Designing a nanobody against a bacterial STAS domain

The target is a bacterial STAS domain-containing protein, and the sequence used may be one domain of it. The binding site spans an N-terminal strand and a neighbouring helix.

Target sequence: MLRITITTRPEGVTVALEGRLAGPWVDELARCWKALTVTQDARAVCVELDAVTFIDAAGKALLGTMHEQGVALAASGCMTRAILEEIREH

Starting nanobody (VHH), 125 residues: EVQLVESGGGLVQPGGSLRLSCAASGFTVIYNSMAWFRQAPGKEREGVSGIISILGDTYYADSVKGRFTISSDNAKNTVYLQMNSLRPEDTAVYYCARGAIFPDGWDDESGYDYWGKGTLVTVSS

The two are predicted to dock like this:
Amino acid sequence: MLRITITTRPEGVTVALEGRLAGPWVDELARCWKALTVTQDARAVCVELDAVTFIDAAGKALLGTMHEQGVALAASGCMTRAILEEIREH
Amino acid sequence: EVQLVESGGGLVQPGGSLRLSCAASGFTVIYNSMAWFRQAPGKEREGVSGIISILGDTYYADSVKGRFTISSDNAKNTVYLQMNSLRPEDTAVYYCARGAIFPDGWDDESGYDYWGKGTLVTVSS
């Protein structure tokens, strides 16, 4: 299960993820991101990962693709920082 | 300040129609899950319809499919519920609610953190 909280700010949009970024919920995030790219520059989007408890391979691939296009990924927890470092190595 | 103000409730005959409105302020409807819940006297509050405007997704309870239509006007920051072919069992207080995007649980009250005061719909001859 995944909750997606989108908050507007002067410099762009924050997408806070909570729960499991896995299975069908990876597709839900991809749909949200595609819709956001219609109105937002990818460099103005930040994804917050601190409330994510699990990310599967497809979830990591999606975050990597978003990051390659300019999306900032933020994580401060030990487990989520390790995942973030893995994504950034590509 | 987050506020949700419902309107459009009233008395209508069976088979009639009503359109409910939920005017939102303090947040942007397009970036949130929005839903209508209803509570009939002596019953638990239940999900009626949900919308996630940014995704273009809508949800309906089986009891209202084909009769009710949820929509949003993002320029007016307002959500609507068009209720057609009304039945006596649709009599309830209808509440507008807001929450994070959570498609799997659109009808779960716990997914919503802000609620309107409700508008009464009475279907009776």

Residues are numbered sequentially along each chain, not by an antibody scheme. All structures and outcomes here are computational predictions, not measurements.

At the start, the binder's CDR1 places Tyr31 against target Ile6 and Leu36. In CDR2, Ile54, Leu55 and Asp57 meet the target helix. In CDR3, Ile101 and Phe102 lie along the target strand, while Asp104 rests on target Trp25. Each design is made from and compared with the baseline, the best design so far.

Do Leu55 to Pro in CDR2 and Ser110 to Ile in CDR3 leave binding intact?

Prediction: No, they impair it severely. Leu55 lies against target Arg31 and Cys32 and makes a backbone hydrogen bond to that arginine, while Ser110 only grazes target Arg3. The variant cannot be placed reliably, so its contacts are unknown. Proline restricts the backbone and lacks an amide hydrogen, which may disturb CDR2, though neither mutation is tested alone.

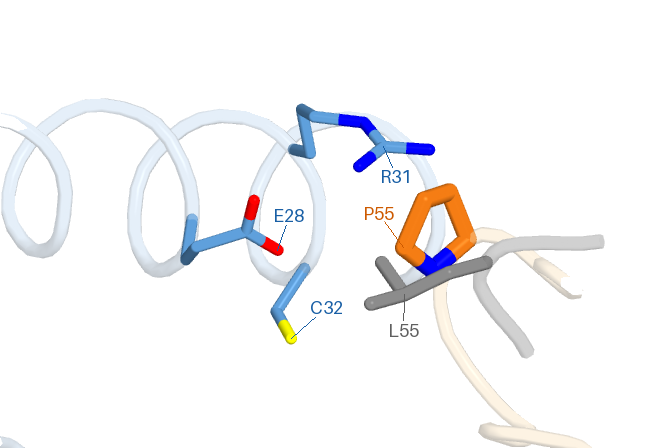
Leu55 to Pro, overlaid on the baseline pose near target Glu28, Arg31 and Cys32, with the old side chain gray, the new one orange and target residues blue. These views use one predicted model apiece and draw its polar contacts as dashes; a bond that most other predictions lack is treated as absent in the text.

Do Tyr31 to Arg in CDR1 and Leu55 to Glu in CDR2 strengthen or weaken the complex?

Prediction: They weaken it greatly, and no dependable binding mode emerges. In the baseline, binder Tyr31 covers target Ile6 and Leu36, and Leu55 sits against target Arg31 and Cys32. Burying charged groups on this largely nonpolar surface is probably costly.

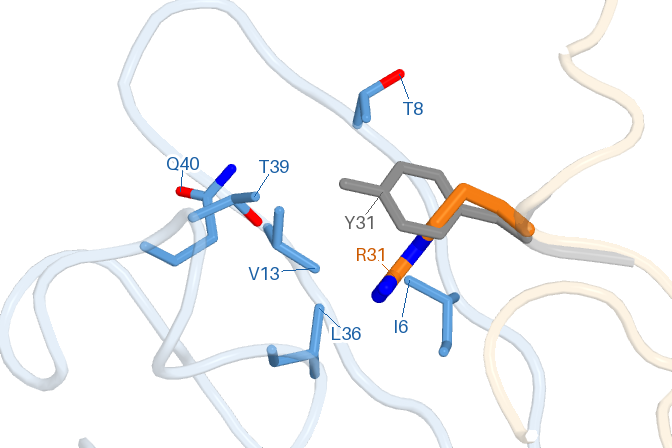
Binder Tyr31 to Arg, overlaid on the baseline pose near target Ile6, Thr8, Val13 and Leu36.

If we swap in Ile101 to Gly, Pro103 to Lys and Gly111 to Pro, all in CDR3, does the binder hold on any differently?

Prediction: Yes, its hold is far poorer, and its position becomes uncertain. Ile101 meets target Ile4 through both packing and a backbone-to-backbone hydrogen bond, whereas Pro103 and Gly111 merely brush target Glu28 and Arg3, respectively. Glycine at 101 removes the hydrophobic side chain and may loosen the paired backbone, although the other mutations could contribute.

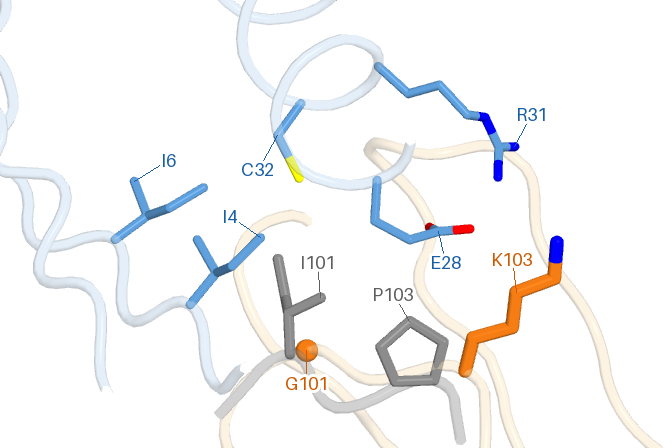
Ile101 to Gly and Pro103 to Lys, overlaid on the baseline pose near target Ile4, Ile6, Glu28 and Cys32.

What do Ala100 to Pro and Gly111 to Glu, both in CDR3, do to affinity?

Prediction: They raise it. Ala100 and Gly111 hardly engage the strand, but Pro100 presses against target Arg3 and Glu111 forms a salt bridge with it. Binder Pro103 also gains contact with target Trp25. Proline may steady the loop while glutamate complements the arginine's charge, though their shares cannot be separated. Both mutations enter the baseline.

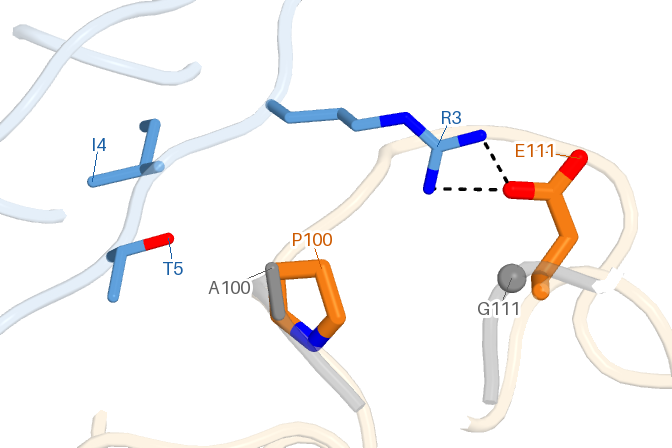
Ala100 to Pro and Gly111 to Glu beside target Arg3, Ile4 and Thr5.

Do Ile52 to Arg in CDR2, with Pro100 to Arg and Ile101 to Lys in CDR3, favour binding or disfavour it?

Prediction: They strongly disfavour it, leaving no trustworthy model of the complex. Ile52 only skims target Glu28, but Pro100 rests on target Arg3, and Ile101 on target Ile4 and Cys32. Arginine at 100 could repel Arg3, and lysine at 101 would bring a charge into a hydrophobic spot.

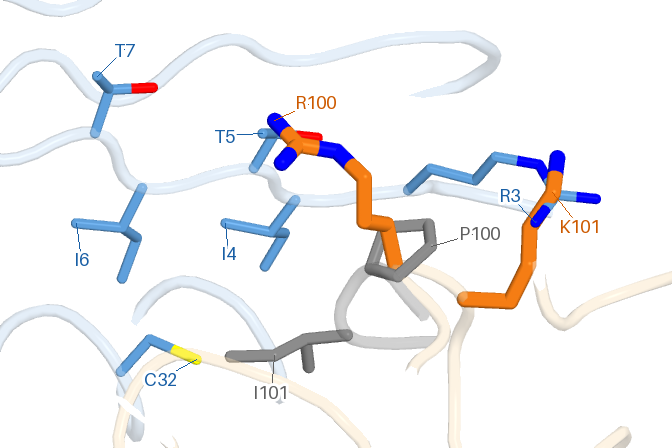
Ile101 to Lys and Pro100 to Arg, overlaid on the baseline pose near target Arg3, Ile4, Ile6 and Cys32.

True or false: would Ile54 to Leu in CDR2 and Pro103 to Gly in CDR3 boost affinity?

Prediction: True, affinity goes up. Ile54 contacts target Ala35 and Leu36, while leucine, which branches farther from the backbone, shifts to Cys32 and Ala35. Pro103 lies against target Met1, Trp25 and Glu28, whereas glycine only lightly touches Leu2, Trp25 and Glu28. The contacts alone do not explain the gain, but a better fit on the helix or a more relaxed CDR3 might. Both mutations are carried forward.

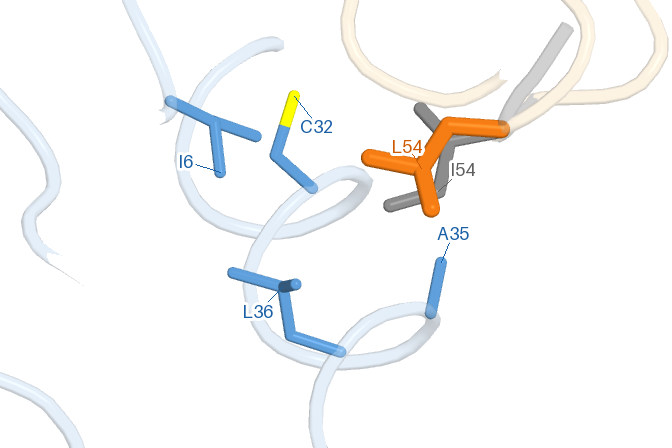
Ile54 to Leu beside target Ile6, Cys32, Ala35 and Leu36.

Do Ile101 to Phe and Gly103 to Arg in CDR3 leave binding intact?

Prediction: No, they impair it badly. Phe101 keeps the backbone bond to target Ile4 and extends its packing from Cys32 to Ile4 and Ile6. Arg103 lies on target Pro24, Trp25 and Glu28, forming a salt bridge with the last, and binder Tyr31 gains a hydrogen bond to target Thr39. However, Leu54 leaves target Cys32, Leu55 loses its bond to target Arg31, and Asp104 leaves target Trp25. The larger side chains may win local contacts at the expense of the overall fit.

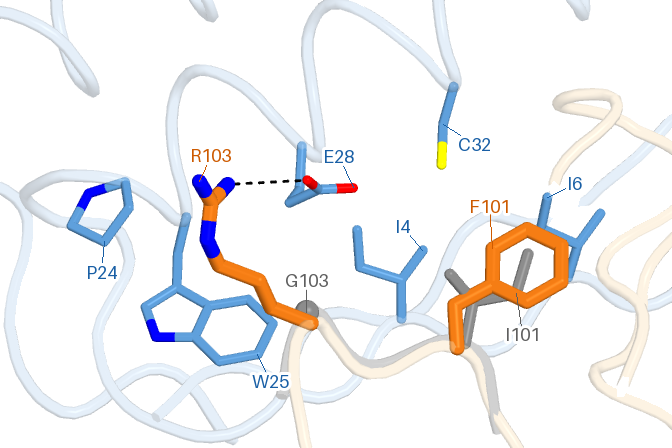
Ile101 to Phe and Gly103 to Arg among target Ile4, Ile6, Pro24, Trp25, Glu28 and Cys32.

Do Ile101 to Val and Gly103 to Leu strengthen or weaken the complex?

Prediction: They weaken it sharply. Val101 keeps the backbone bond but meets target Ile4 and Ile6 instead of Cys32, and Leu103 finds no lasting partner. Binder Tyr31 gains hydrogen bonds to target Thr39 and Gln40, and Pro100 reaches target Thr5. Yet Leu54, Leu55 and Asp104 lose the same contacts as in the previous design, suggesting that their grip on the helix matters more than these additions.

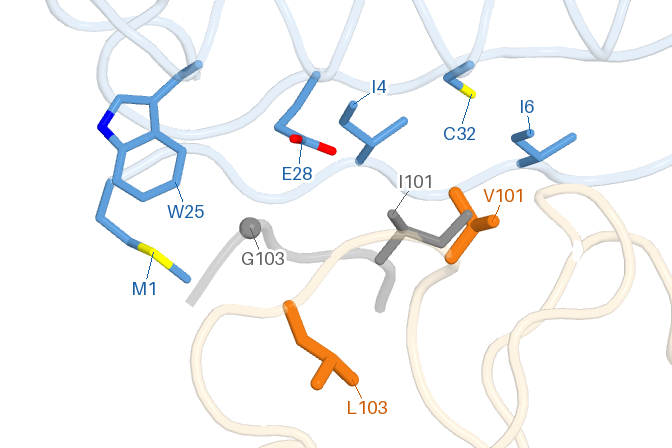
Ile101 to Val and Gly103 to Leu among target Ile4, Ile6, Trp25, Glu28 and Cys32.

With Asp104 to Pro and Glu111 to Pro in CDR3, does the binder hold on any differently?

Prediction: Yes, it holds less well. Pro104 stays on target Trp25, but Pro111 trades the salt bridge with target Arg3 for simple packing. Binder Leu55 loses its bond to target Arg31, while Tyr31 gains one to target Gln40. The missing charge pair is a plausible contributor.

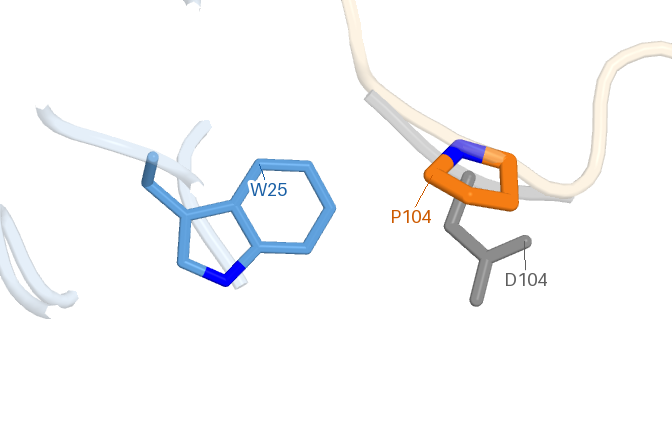
Asp104 to Pro beside target Trp25.

What happens to affinity with Tyr31 to Trp in CDR1, plus Gly103 to Pro and Asp104 to Tyr in CDR3?

Prediction: It falls steeply. In this baseline, binder Tyr31 reaches target Ile6, Thr8, Val13 and Leu36, but the bulkier tryptophan keeps only Ile6 and Leu36. Pro103 returns to target Trp25 and Glu28, and Tyr104 remains on Trp25. A poorer ring fit or a stiffer CDR3 could be responsible.

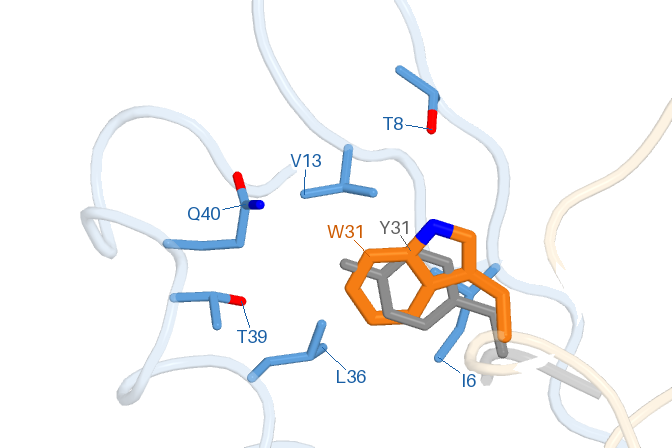
Binder Tyr31 to Trp beside target Ile6, Thr8, Val13 and Leu36.

Do Leu55 to Trp in CDR2 and Gly103 to His in CDR3 favour binding or disfavour it?

Prediction: They disfavour it heavily, and the new contacts cannot be assigned with confidence. Leu55 fits against target Arg31 and Cys32, while Gly103 just skirts target Leu2, Trp25 and Glu28. Rings at these positions may crowd the helix.

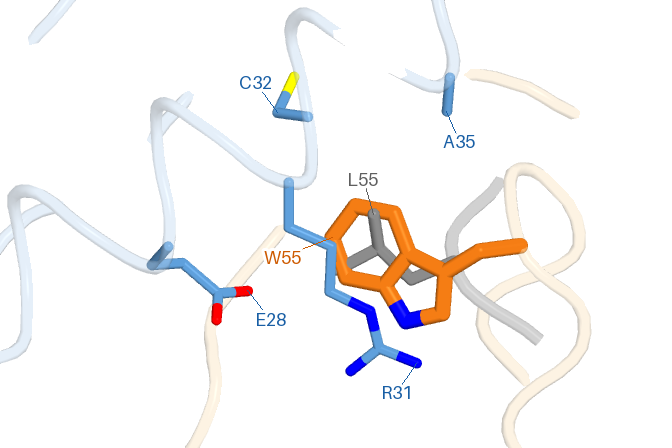
Leu55 to Trp near target Glu28, Arg31, Cys32 and Ala35.

True or false: would Asp57 to Tyr in CDR2, with Pro100 to Tyr and Ile101 to Val in CDR3, boost affinity?

Prediction: False; affinity drops a long way, with no clear placement for the binder. The mutations remove the charge that pairs with target Arg31, replace the proline on target Arg3 and shorten the side chain reaching target Cys32. Any of these could contribute.

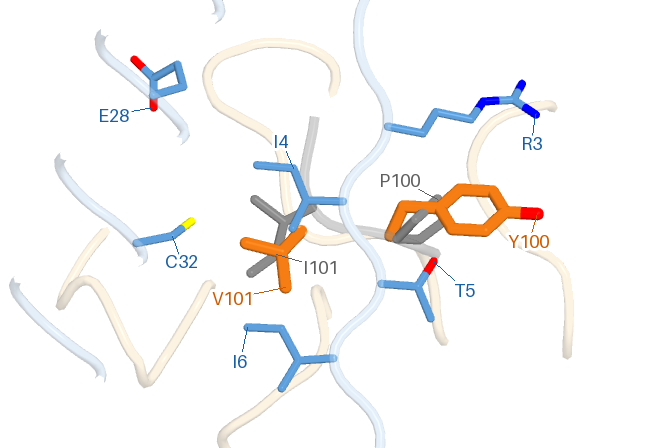
Ile101 to Val and Pro100 to Tyr near target Arg3, Ile4, Thr5 and Cys32.

Do Ile101 to Val and Glu111 to Tyr in CDR3 leave binding intact?

Prediction: No, they impair it. Valine, one carbon smaller, retains the backbone bond to target Ile4 but no longer reaches Cys32. Neutral Tyr111 gives up the salt bridge and only brushes target Met1 and Arg3. A new contact between binder Leu54 and target Leu36 apparently does not compensate.

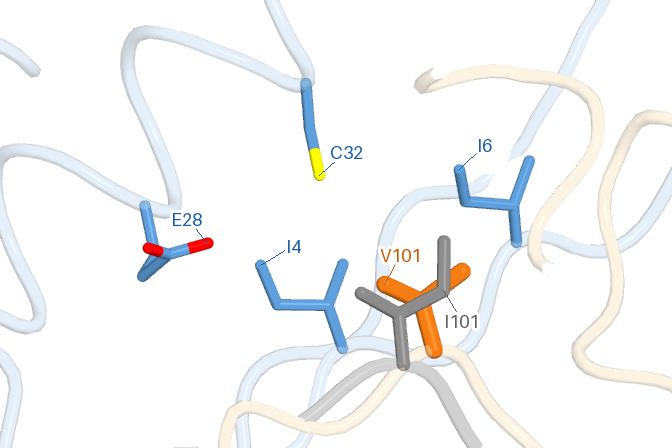
Ile101 to Val beside target Ile4, Ile6, Glu28 and Cys32.

Do Tyr31 to Trp in CDR1 and Gly103 to Asp in CDR3 strengthen or weaken the complex?

Prediction: They weaken it greatly. Binder Trp31 keeps target Ile6, Thr8 and Leu36 but misses Val13. Unlike glycine, Asp103 presses against target Trp25 and Glu28, bringing two negative charges together. Repulsion may therefore add to a poorer aromatic fit.

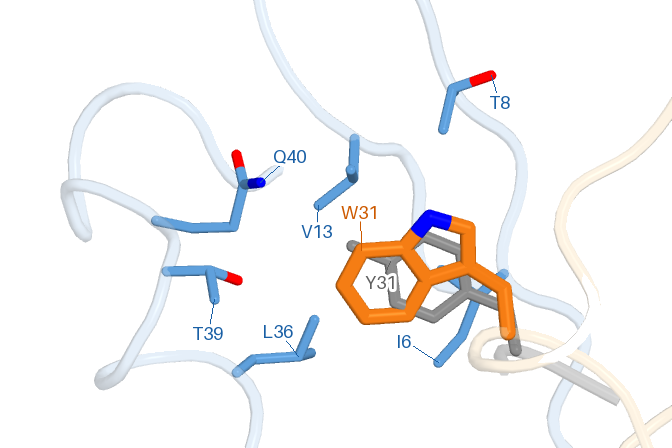
Binder Tyr31 to Trp among target Ile6, Thr8, Val13, Leu36, Thr39 and Gln40.

If we swap in Thr28 to Asp and Ser33 to Thr in CDR1, with Leu55 to Ile in CDR2, does the binder hold on any differently?

Prediction: Yes, it holds on better. Binder position 28 still grazes target Thr8, and position 33 still has no stable target contact. Ile55 preserves leucine's packing on target Arg31 and Cys32, along with the backbone bond. The gains appear elsewhere: Ile101 adds packing against target Ile4, and Gly103 forms a backbone hydrogen bond to target Glu28. The loops may settle more favourably, but no single mutation can take the credit. All three join the baseline.

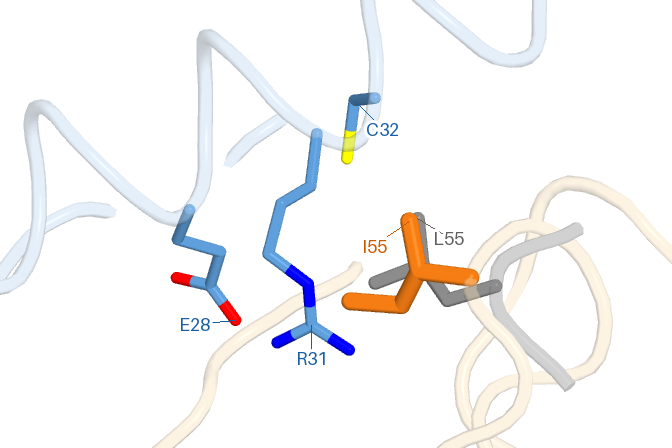
Leu55 to Ile beside target Glu28, Arg31 and Cys32.

What do Tyr31 to Met in CDR1 and Leu54 to Tyr in CDR2 do to affinity?

Prediction: They lower it drastically, and the model finds no convincing arrangement. Methionine removes the flat ring lying on target Ile6 and Leu36, while tyrosine may be too large for leucine's place on target Cys32 and Ala35.

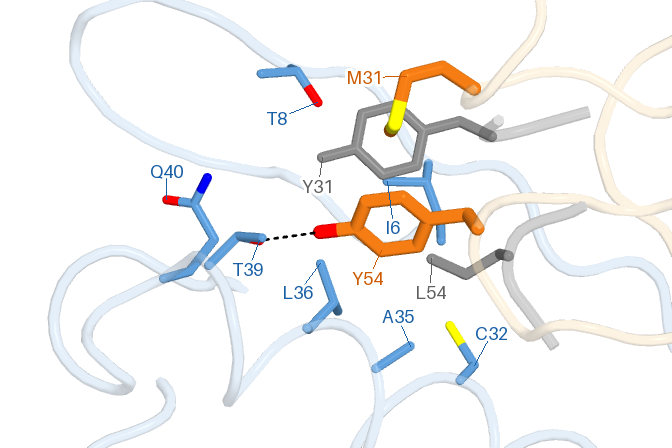
Binder Leu54 to Tyr and Tyr31 to Met near target Ile6, Cys32, Ala35 and Leu36.

The best design overall carries Thr28 to Asp, Ser33 to Thr, Ile54 to Leu, Leu55 to Ile, Ala100 to Pro, Pro103 to Gly and Gly111 to Glu. It is predicted to bind far better than the starting nanobody, with a confidently modelled interface.

Final sequence: EVQLVESGGGLVQPGGSLRLSCAASGFDVIYNTMAWFRQAPGKEREGVSGIISLIGDTYYADSVKGRFTISSDNAKNTVYLQMNSLRPEDTAVYYCARGPIFGDGWDDESEYDYWGKGTLVTVSS

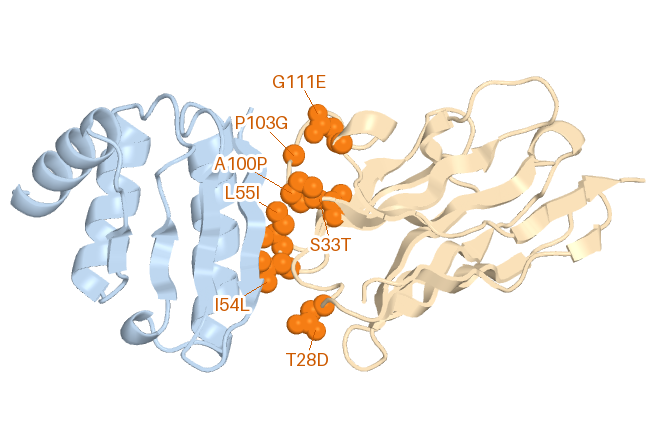
The whole final complex, with the target pale blue, the binder pale orange and side chains that differ from the start shown as orange spheres.

What does this target want from a binder? Because the mutations come in groups, preferences at single positions are inferences. The predictions favour a closely fitted hydrophobic centre: binder Tyr31 on target Ile6 and Leu36, medium aliphatic side chains such as Leu54 and Ile55 around target Cys32, and Ile101 spanning target Ile4 and Cys32 while its backbone pairs with the strand.

Around that centre, they favour acidic partners for the target's arginines, with binder Asp57 at Arg31 and binder Glu111 at Arg3. The preferred CDR3 also places Pro100 against target Arg3, a small, flexible Gly103 beside target Glu28, and Asp104 on target Trp25.

The predictions argue against charges in the hydrophobic centre, replacing binder Tyr31 or Ile101, aromatic bulk at binder positions 54 and 55, proline at 55, large or acidic side chains at 103, and giving up either salt bridge. They also disfavour designs that collect new contacts while loosening CDR2 from the target helix.